The target was SleB, a cell wall hydrolase of the kind involved in spore germination, from an uncultured Caudovirales phage.

Target sequence: MTNRQLAILASTLLGGLVVHSEIRMGRLEDQIMELKKEIFKLEHKMDDIVQTNETVKYSKKDLECLVKNIYYEAGIEDQRGKFAVGHITLNRLKTGYWGKTICDVVYAKAQFSWTLKKKLPKPDPTVWAQSEQIALDILNGHRVHGLKKSLFYHATYIKDPKWVDRTHEVGQIGRHVFYNRAKGSNLYI

Starting sequence of the 64-residue minibinder: MDKEEAKAVYDAWVEATGNVSVANLMEYLKKNDPELYEGFLEYLNRAMEETQGPAARKAFGRDQ

Here is the predicted structure of the unmutated complex.
């Protein structure tokens, strides 16, 4: 069956129950168009957020530290940017270089600037809830495609930072540029 | 700009706006105080080298 044949069949099945209203038929046509757009996206979309089997056991404190890092480090980023910060946090945990717990990683000296502020603004409840759900998703194995070996990023307004190696640049997500570790480095993930 | 000056700028920004985003601070400074923007950016470059450099050199195989 072609995609056009599938679309005709779907329209027939959906429309067969709506016999009394041209307004309802117009709405069904809109729904079919939106479904065709979604089918096209699914056929050609690269999933940026993928489910893996890398679940992480966590305490209430681990969750709190991860949510704070996502919120305060990436609160203005879209969902993909928030996932990216959470993913980097867990990648750093895997290395052991920044500590043995999520909180050790988040509060490692001078790694996330928001941790230096003694008083933090009251969180926006909507953005906090989004950050909490993303933290839970990450702990349950959701990861950003392409960031499996990524340990570093910088804001796009930082030009030519000397501490990165551009041959290991992954790409830009939101307003940040991400970098993978070199194959065979001493910082294993 | 030195570390204490940068901290003062950042703390004033957070106090005035409730926003902890350095990116939003940099956008504001670029528009409203270009001289302070350049000073803060220069500090950020040095600070990131100091804070990220050691681990990054290990991660990129440049620890030698």
């Amino acid at each position: 069956m072609t995609n056009r044949q599938l679309a005709i069949l779907a329209s027939t099945l959906l429309g067969g129950l709506v016999v009394h209203s041209e307004i309802r038929m117009g709405r069904l046509e809109d729904q079919i168009m939106e479904l065709k757009k979604e089918i096209f996206k699914l056929e050609h979309k690269m999933d940026d957020i993928v489910q893996t089997n890398e679940t992480v056991k966590y305490s209430k404190k681990d969750l709190e530290c991860l949510v704070k890092n996502i919120y305060y480090e990436a609160g203005i980023e879209d969902q993909r940017g928030k996932f990216a910060v959470g993913h980097i946090t867990l990648n750093r945990l895997k290395t052991g270089y920044w500590g043995k717990t999520i909180c050790d990683v988040v509060y490692a000296k001078a790694q996330f600037s928001w941790t230096l502020k003694k008083k933090l603004p009251k969180p926006d409840p909507t953005v906090w809830a989004q950050s909490e759900q993303i933290a839970l998703d990450i702990l349950n194995g959701h990861r950003v495609h392409g960031l499996k070996k990524s340990l570093f990023y910088h804001a796009t307004y930082i030009k030519d930072p000397k501490w990165v190696d551009r041959t290991h640049e992954v790409g830009q997500i939101g307003r940040h540029v991400f970098y993978n570790r070199a194959k065979g480095s001493n910082l294993y993930i | 700009m030195d570390k204490e000056e940068a901290k003062a700028v950042y703390d004033a920004w957070v106090e005035a706006t409730g926003n902890v985003s350095v990116a939003n601070l940099m956008e504001y400074l670029k528009k409203n105080d270009p001289e302070l923007y350049e000073g803060f950016l220069e500090y950020l470059n040095r600070a990131m080298e100091e804070t990220q450099g050691p681990a990054a050199r290990k991660a990129f195989g440049r620890d030698q």

The site combined an aromatic surface around target Tyr97, Trp98, Phe152 and Trp163 with polar Arg92 and Gln111, and the binder's third helix lay against it. The first helix and following loop reached a second patch, around target Tyr72, Ile76, Lys117 and Pro121. All structures and outcomes described here were computed predictions, untested by experiment.

## Mutant 1

The starting design, as the first incumbent, received Asn24→Ala + Arg46→Lys + Arg62→Asp. Binder Asn24 had grazed target Ile76 and Arg175, Arg46 had no stable partner, and Arg62, in the tail, had hydrogen-bonded to the target backbone at Lys162 and Val164. Predicted affinity was far lower, and no reliable binding arrangement emerged. Aspartate cannot donate arginine's hydrogen bonds and may have repelled target Asp165, although the swaps were not separated.

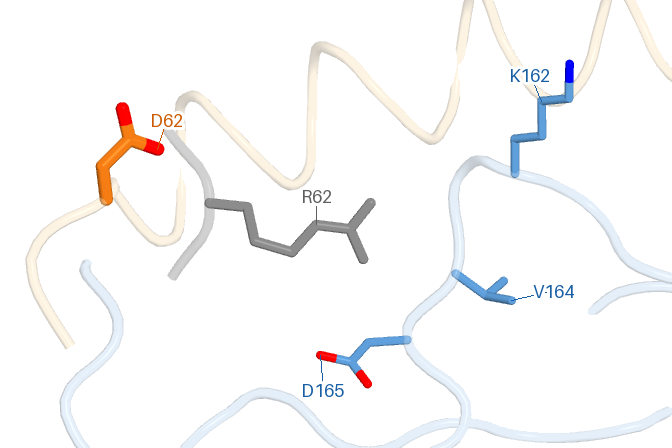
Arg62→Asp with target Lys162, Val164 and Asp165, showing the old side chain in gray, the new in orange and the target's residues in blue. Each close-up shows one of several predicted models, with close polar atoms joined by dashes; the discussion ignores those that don't recur across predictions.

## Mutant 2

Phe40→Tyr added a hydroxyl to a third-helix residue that made no lasting contact with the target. The modelled interaction got stronger, and this mutant became the incumbent. Tyr40 also lacked a partner, while binder Asp63 gained a hydrogen bond to target Asn186. The contacts did not reveal how the swap helped.

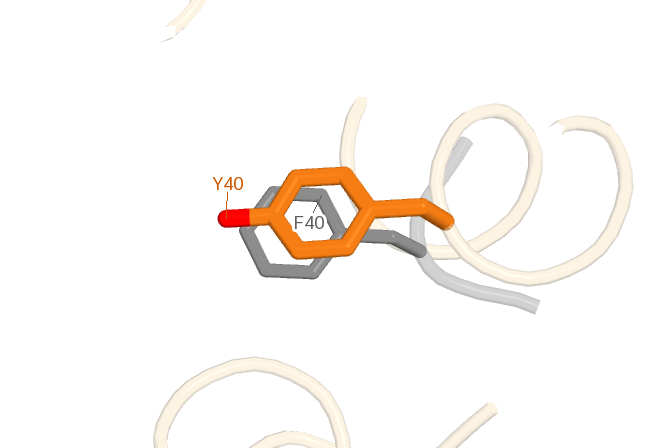
Phe40→Tyr, with no target residue near enough to draw.

## Mutant 3

Tyr10→Pro + Thr51→His + Ala56→Thr altered the first and third helices. Binder Tyr10 had rested on target Lys117, Thr51 had met target Ala110 and bonded through its backbone to Gln111, and Ala56 had nestled against target Phe152 and Trp163. The modelled interaction became much weaker, leaving the binder's placement uncertain. Proline may have disrupted the first helix, or the larger side chains may have crowded the interface.

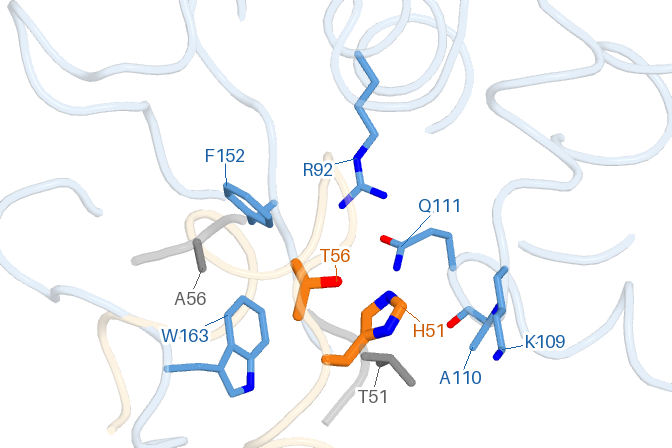
Thr51→His + Ala56→Thr with target Ala110, Gln111, Phe152 and Trp163.

## Mutant 4

The next swaps were Thr17→Ser + Asn24→Leu + Arg62→Lys. First-helix Thr17 had no regular partner, second-helix Asn24 had brushed target Arg175, and Arg62 by now only skimmed target Val164 and Asp165. Predicted affinity was higher, and all three swaps were kept. Binder Leu24 settled against target Ile76, Lys62 formed a salt bridge with target Asp165, and Val20 reached target Trp114. Both hydrophobic packing and charge pairing plausibly contributed, but neither was isolated.

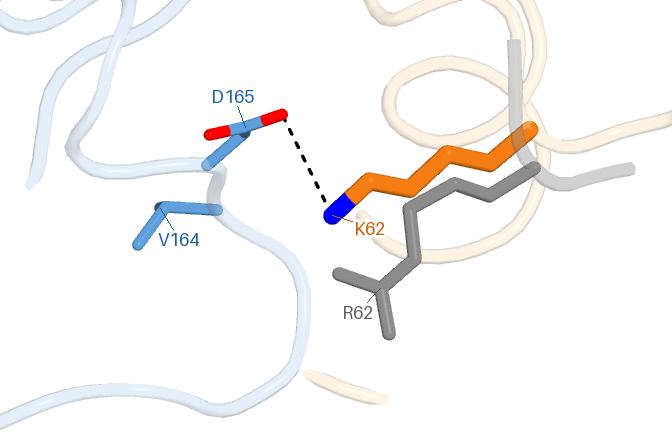
Arg62→Lys beside target Val164 and Asp165.

## Mutant 5

Trp13→Gln replaced a first-helix aromatic residue with no persistent target contact. Predicted affinity fell sharply, and the binder could not be placed reliably. The interface offered no explanation, though the large ring may have supported the binder's own fold.

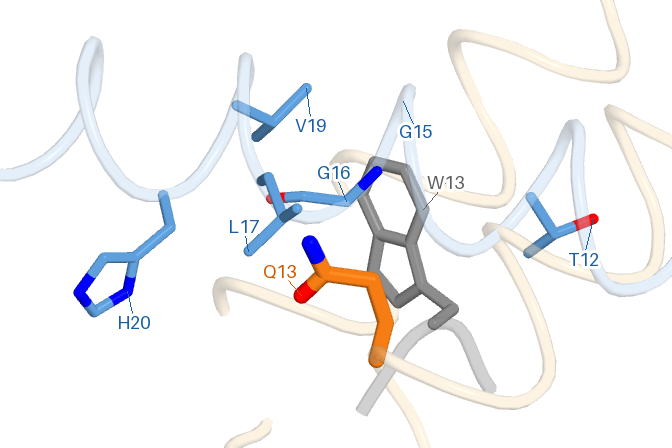
Trp13→Gln with target Thr12, Leu17, Val19 and His20.

## Mutant 6

Val20→Asn changed the loop after the first helix, where valine had lain against target Tyr72, Trp114 and Pro121. The result was a stronger modelled interaction and a new incumbent. Asn20 still touched Pro121 and hydrogen-bonded to the backbone of Tyr72. Binder Gln52 gained a bond to the backbone of target Gln111, while binder Asp11 lost its salt bridge to target Lys117, and binder Val14 left Lys117 and Pro121. The new hydrogen bonds may have outweighed those losses.

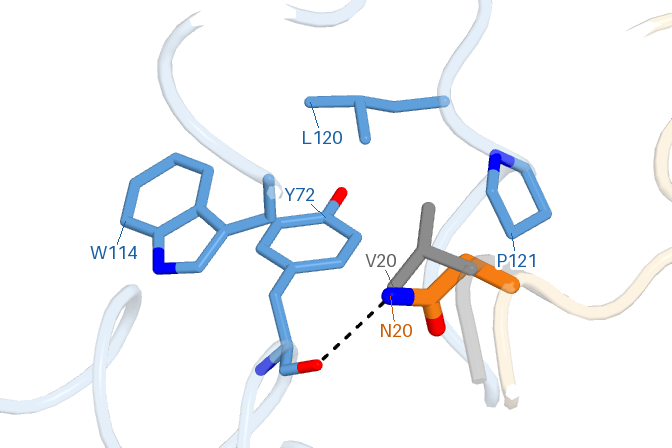
Val20→Asn among target Tyr72, Trp114, Leu120 and Pro121.

## Mutant 7

Asn20→Thr exchanged the residue that bonded to target Tyr72 and touched Pro121 for a branched alcohol. Predicted affinity was lower, so asparagine stayed. Threonine kept the hydrogen bond and restored the contacts seen with valine, but binder Glu15 lost its salt bridge to target Lys119, and Gln52 its bond to the backbone of target Gln111. Bonding to Tyr72 was thus apparently insufficient; valine and threonine, similarly branched, may both have seated the binder less favorably.

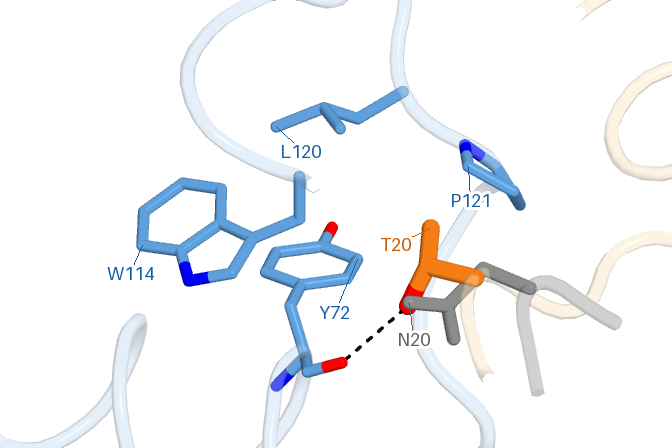
Asn20→Thr among target Tyr72, Trp114, Leu120 and Pro121.

## Mutant 8

Glu49→Lys reversed a charge in the third helix, where glutamate had leaned on target Trp163 and hydrogen-bonded to its backbone. The modelled interaction got far weaker. The binder adopted a different placement, with Lys49 making no consistent contact. Lysine cannot accept a hydrogen bond from a backbone amide, so an anchor was probably lost.

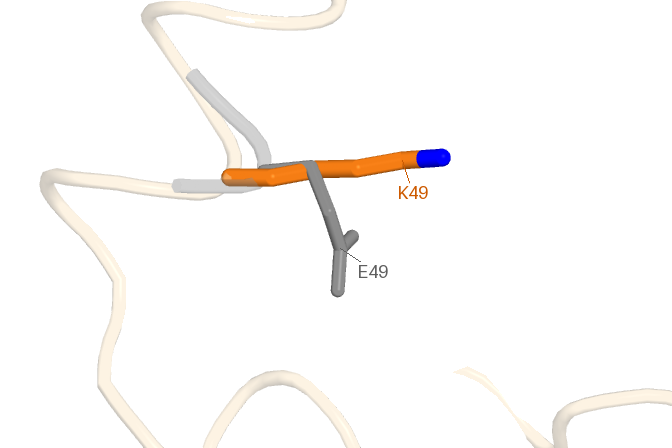
Glu49→Lys, with no target residue near enough to draw.

## Mutant 9

In Gly18→Phe + Ala23→Tyr + Phe60→Lys, loop residue Gly18 had grazed target Pro121, and second-helix Ala23 had lightly met target Ile76, Tyr157 and Arg175. Third-helix Phe60 had pressed against target Val164, Asp165, His168 and Tyr179. Predicted affinity dropped steeply, with no dependable complex. Either losing that ring or adding bulk at the small residues could have been responsible.

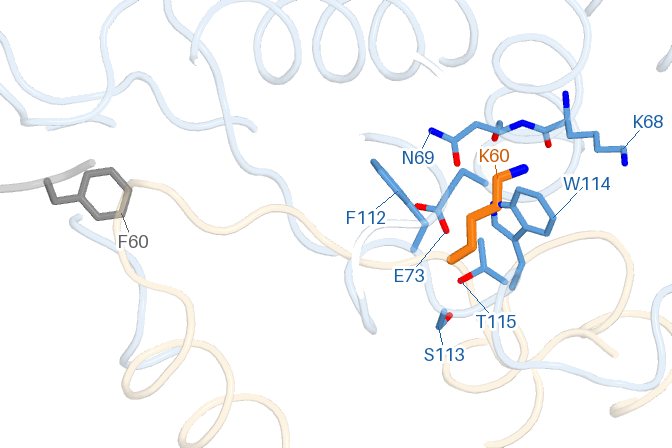
Phe60→Lys with target Lys68, Asn69, Glu73, Phe112 and Trp114.

## Mutant 10

Asn45→Asp put a charge on a third-helix residue that had rested against target Ile158. Predicted affinity was essentially unchanged, and the incumbent remained. Asp45 only brushed Ile158, and binder Met48 lost contact with it, suggesting some tolerance in this packing.

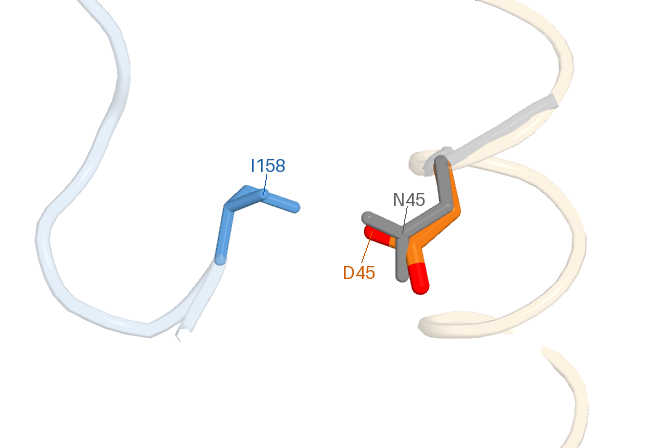
Asn45→Asp beside target Ile158.

## Mutant 11

Asn20→Arg placed a long, charged side chain where asparagine had bonded to the backbone of target Tyr72 and touched Pro121. A much weaker modelled interaction followed. Arginine lay against target Tyr72, Leu120 and Pro121 without the hydrogen bond, and binder Glu15 lost its salt bridge to target Lys119. It was probably too large to preserve asparagine's fit.

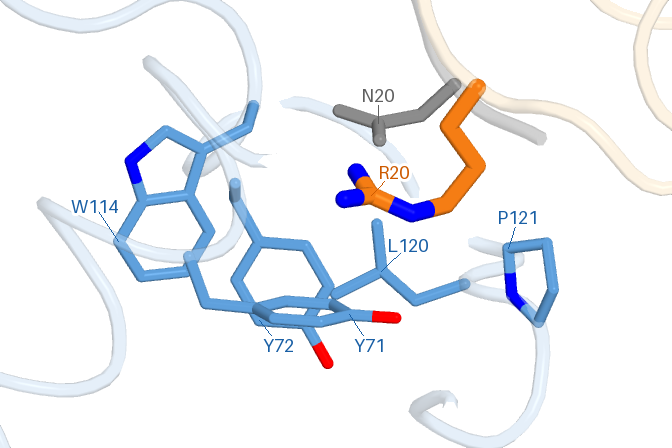
Asn20→Arg among target Tyr71, Tyr72, Trp114, Leu120 and Pro121.

## Mutant 12

Gln52→Glu altered a third-helix residue that had hydrogen-bonded to target Arg92 and Gln111, including the latter's backbone, and contacted Trp163. Predicted affinity was far lower, and no trustworthy arrangement was found. Glutamate has nearly the same shape but cannot donate hydrogen bonds, and its charge may have been costly to bury even beside arginine.

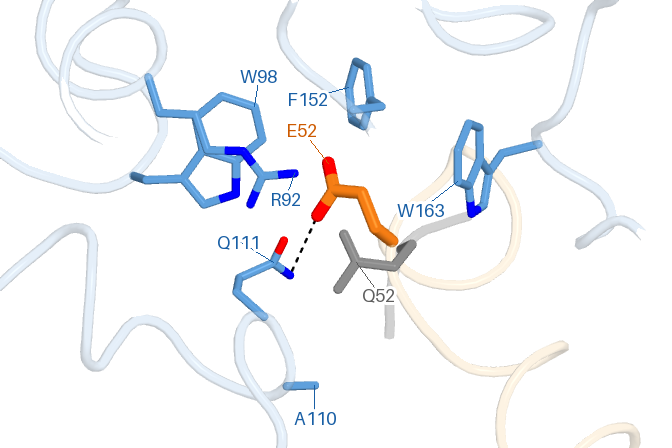
Gln52→Glu with target Arg92, Trp98, Gln111, Phe152 and Trp163.

## Mutant 13

Leu44→Ile moved the branch point of a third-helix side chain lying on target Tyr157. The modelled interaction stayed about as strong, and the swap was not retained. Ile44 touched target Tyr157 and Ile158, while binder Met48 withdrew from target His154 and Ile158, so the changes may have cancelled.

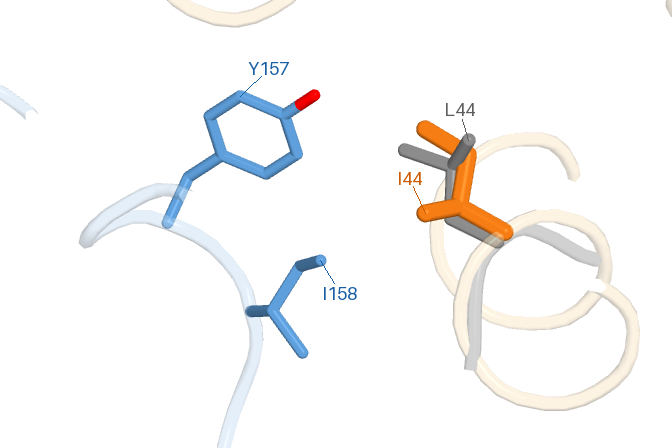
Leu44→Ile beside target Tyr157 and Ile158.

## Mutant 14

Leu41→Val shortened a third-helix residue that had only skimmed target Tyr157 and Ile158. Predicted affinity came out lower. Val41 grazed target Tyr157 and Lys159, binder Val14 regained target Pro121, and binder Glu15 lost its salt bridge to target Lys119. Valine's smaller size and poorer helix propensity may have shifted the binder's internal packing.

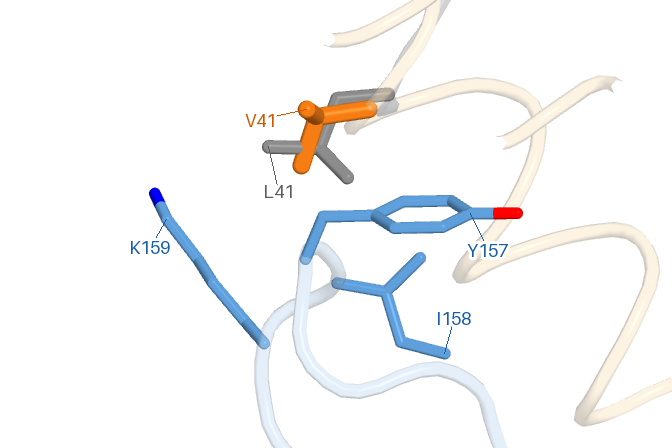
Leu41→Val near target Tyr157, Ile158 and Lys159.

## Mutant 15

Gly18→Val + Lys58→Phe + Phe60→Ile changed a loop and the end of the third helix. Binder Gly18 had brushed target Pro121, Lys58 had lain along target Tyr97 and Leu187, and Phe60 had met target Val164, Asp165, His168 and Tyr179. The modelled interaction weakened greatly, and the complex was poorly defined. Isoleucine may have filled the ring's space badly, but Gly18 again changed alongside Phe60, and the cause remained unresolved.

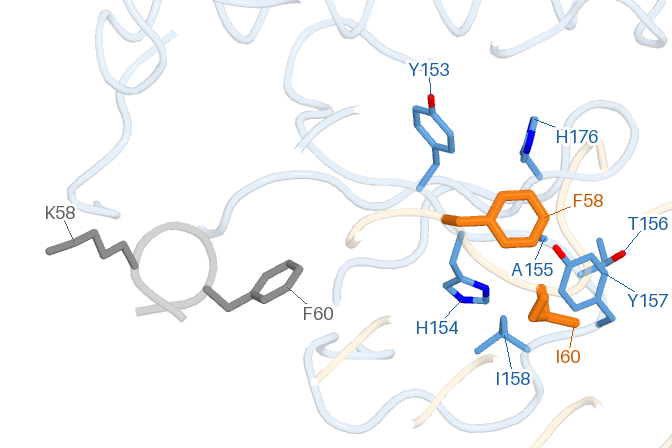
Lys58→Phe + Phe60→Ile with target Tyr153, His154, Tyr157, Ile158 and His176.

## Mutant 16

Tyr10→Asp + Glu49→Lys + Asp63→Asn replaced residues that had, respectively, rested on target Lys117, bonded to the backbone of Trp163 and bonded to Asn186. Predicted affinity was much lower, with no credible placement. Glu49→Lys had been very damaging alone and could have sufficed here, leaving the other swaps' effects unknown.

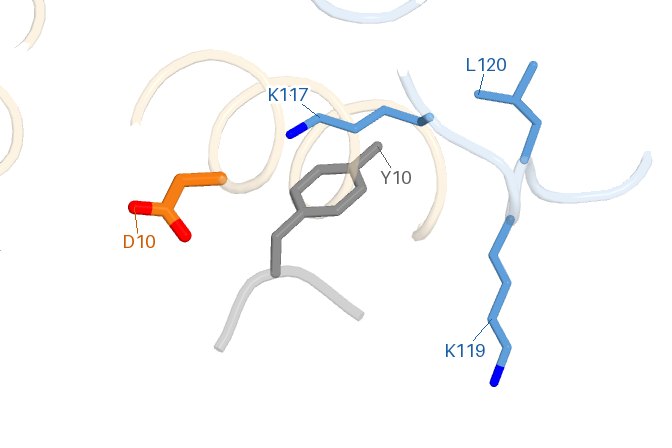
Tyr10→Asp with target Lys117, Lys119 and Leu120.

## The resulting design and the target's preferences

The best design was mutant 6, carrying Thr17→Ser + Val20→Asn + Asn24→Leu + Phe40→Tyr + Arg62→Lys. Its predicted affinity was far higher than at the start, and its interface was modelled with confidence.

Final sequence: MDKEEAKAVYDAWVEASGNNSVALLMEYLKKNDPELYEGYLEYLNRAMEETQGPAARKAFGKDQ

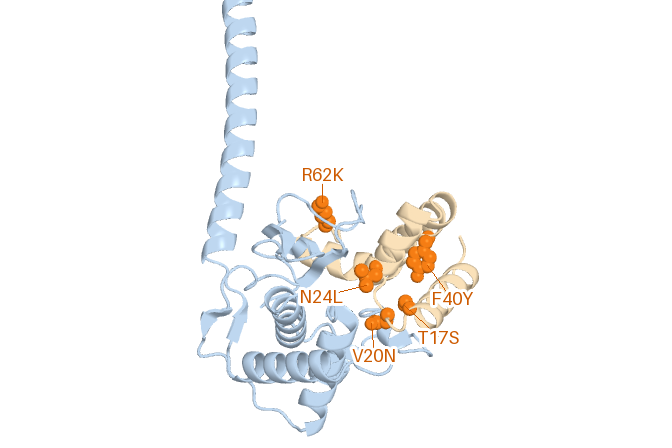
The whole final complex, with the target pale blue, the binder pale orange and side chains differing from the start as orange spheres.

The predictions favored a third helix with precise polar anchors: a neutral amide at binder position 52 for target Arg92 and Gln111, and glutamate at 49 for the backbone of target Trp163. Around these, binder Met48, Phe60 and the small Ala55, Ala56 and Ala59 covered the aromatic surface, although none was swapped alone. At position 20, they preferred compact asparagine, bonded to the backbone of target Tyr72, over valine, threonine or arginine. Hydrophobic Leu24 against target Ile76 and positive Lys62 beside target Asp165 were favored as a group with Ser17.

The predictions also favored retaining binder Trp13, Tyr40 and Leu41 despite their scant target contact, whereas positions 44 and 45 tolerated conservative swaps. They argued most clearly against lysine at 49, glutamate at 52, arginine at 20 and glutamine at 13, and more tentatively against replacing Tyr10, Gly18 or Phe60.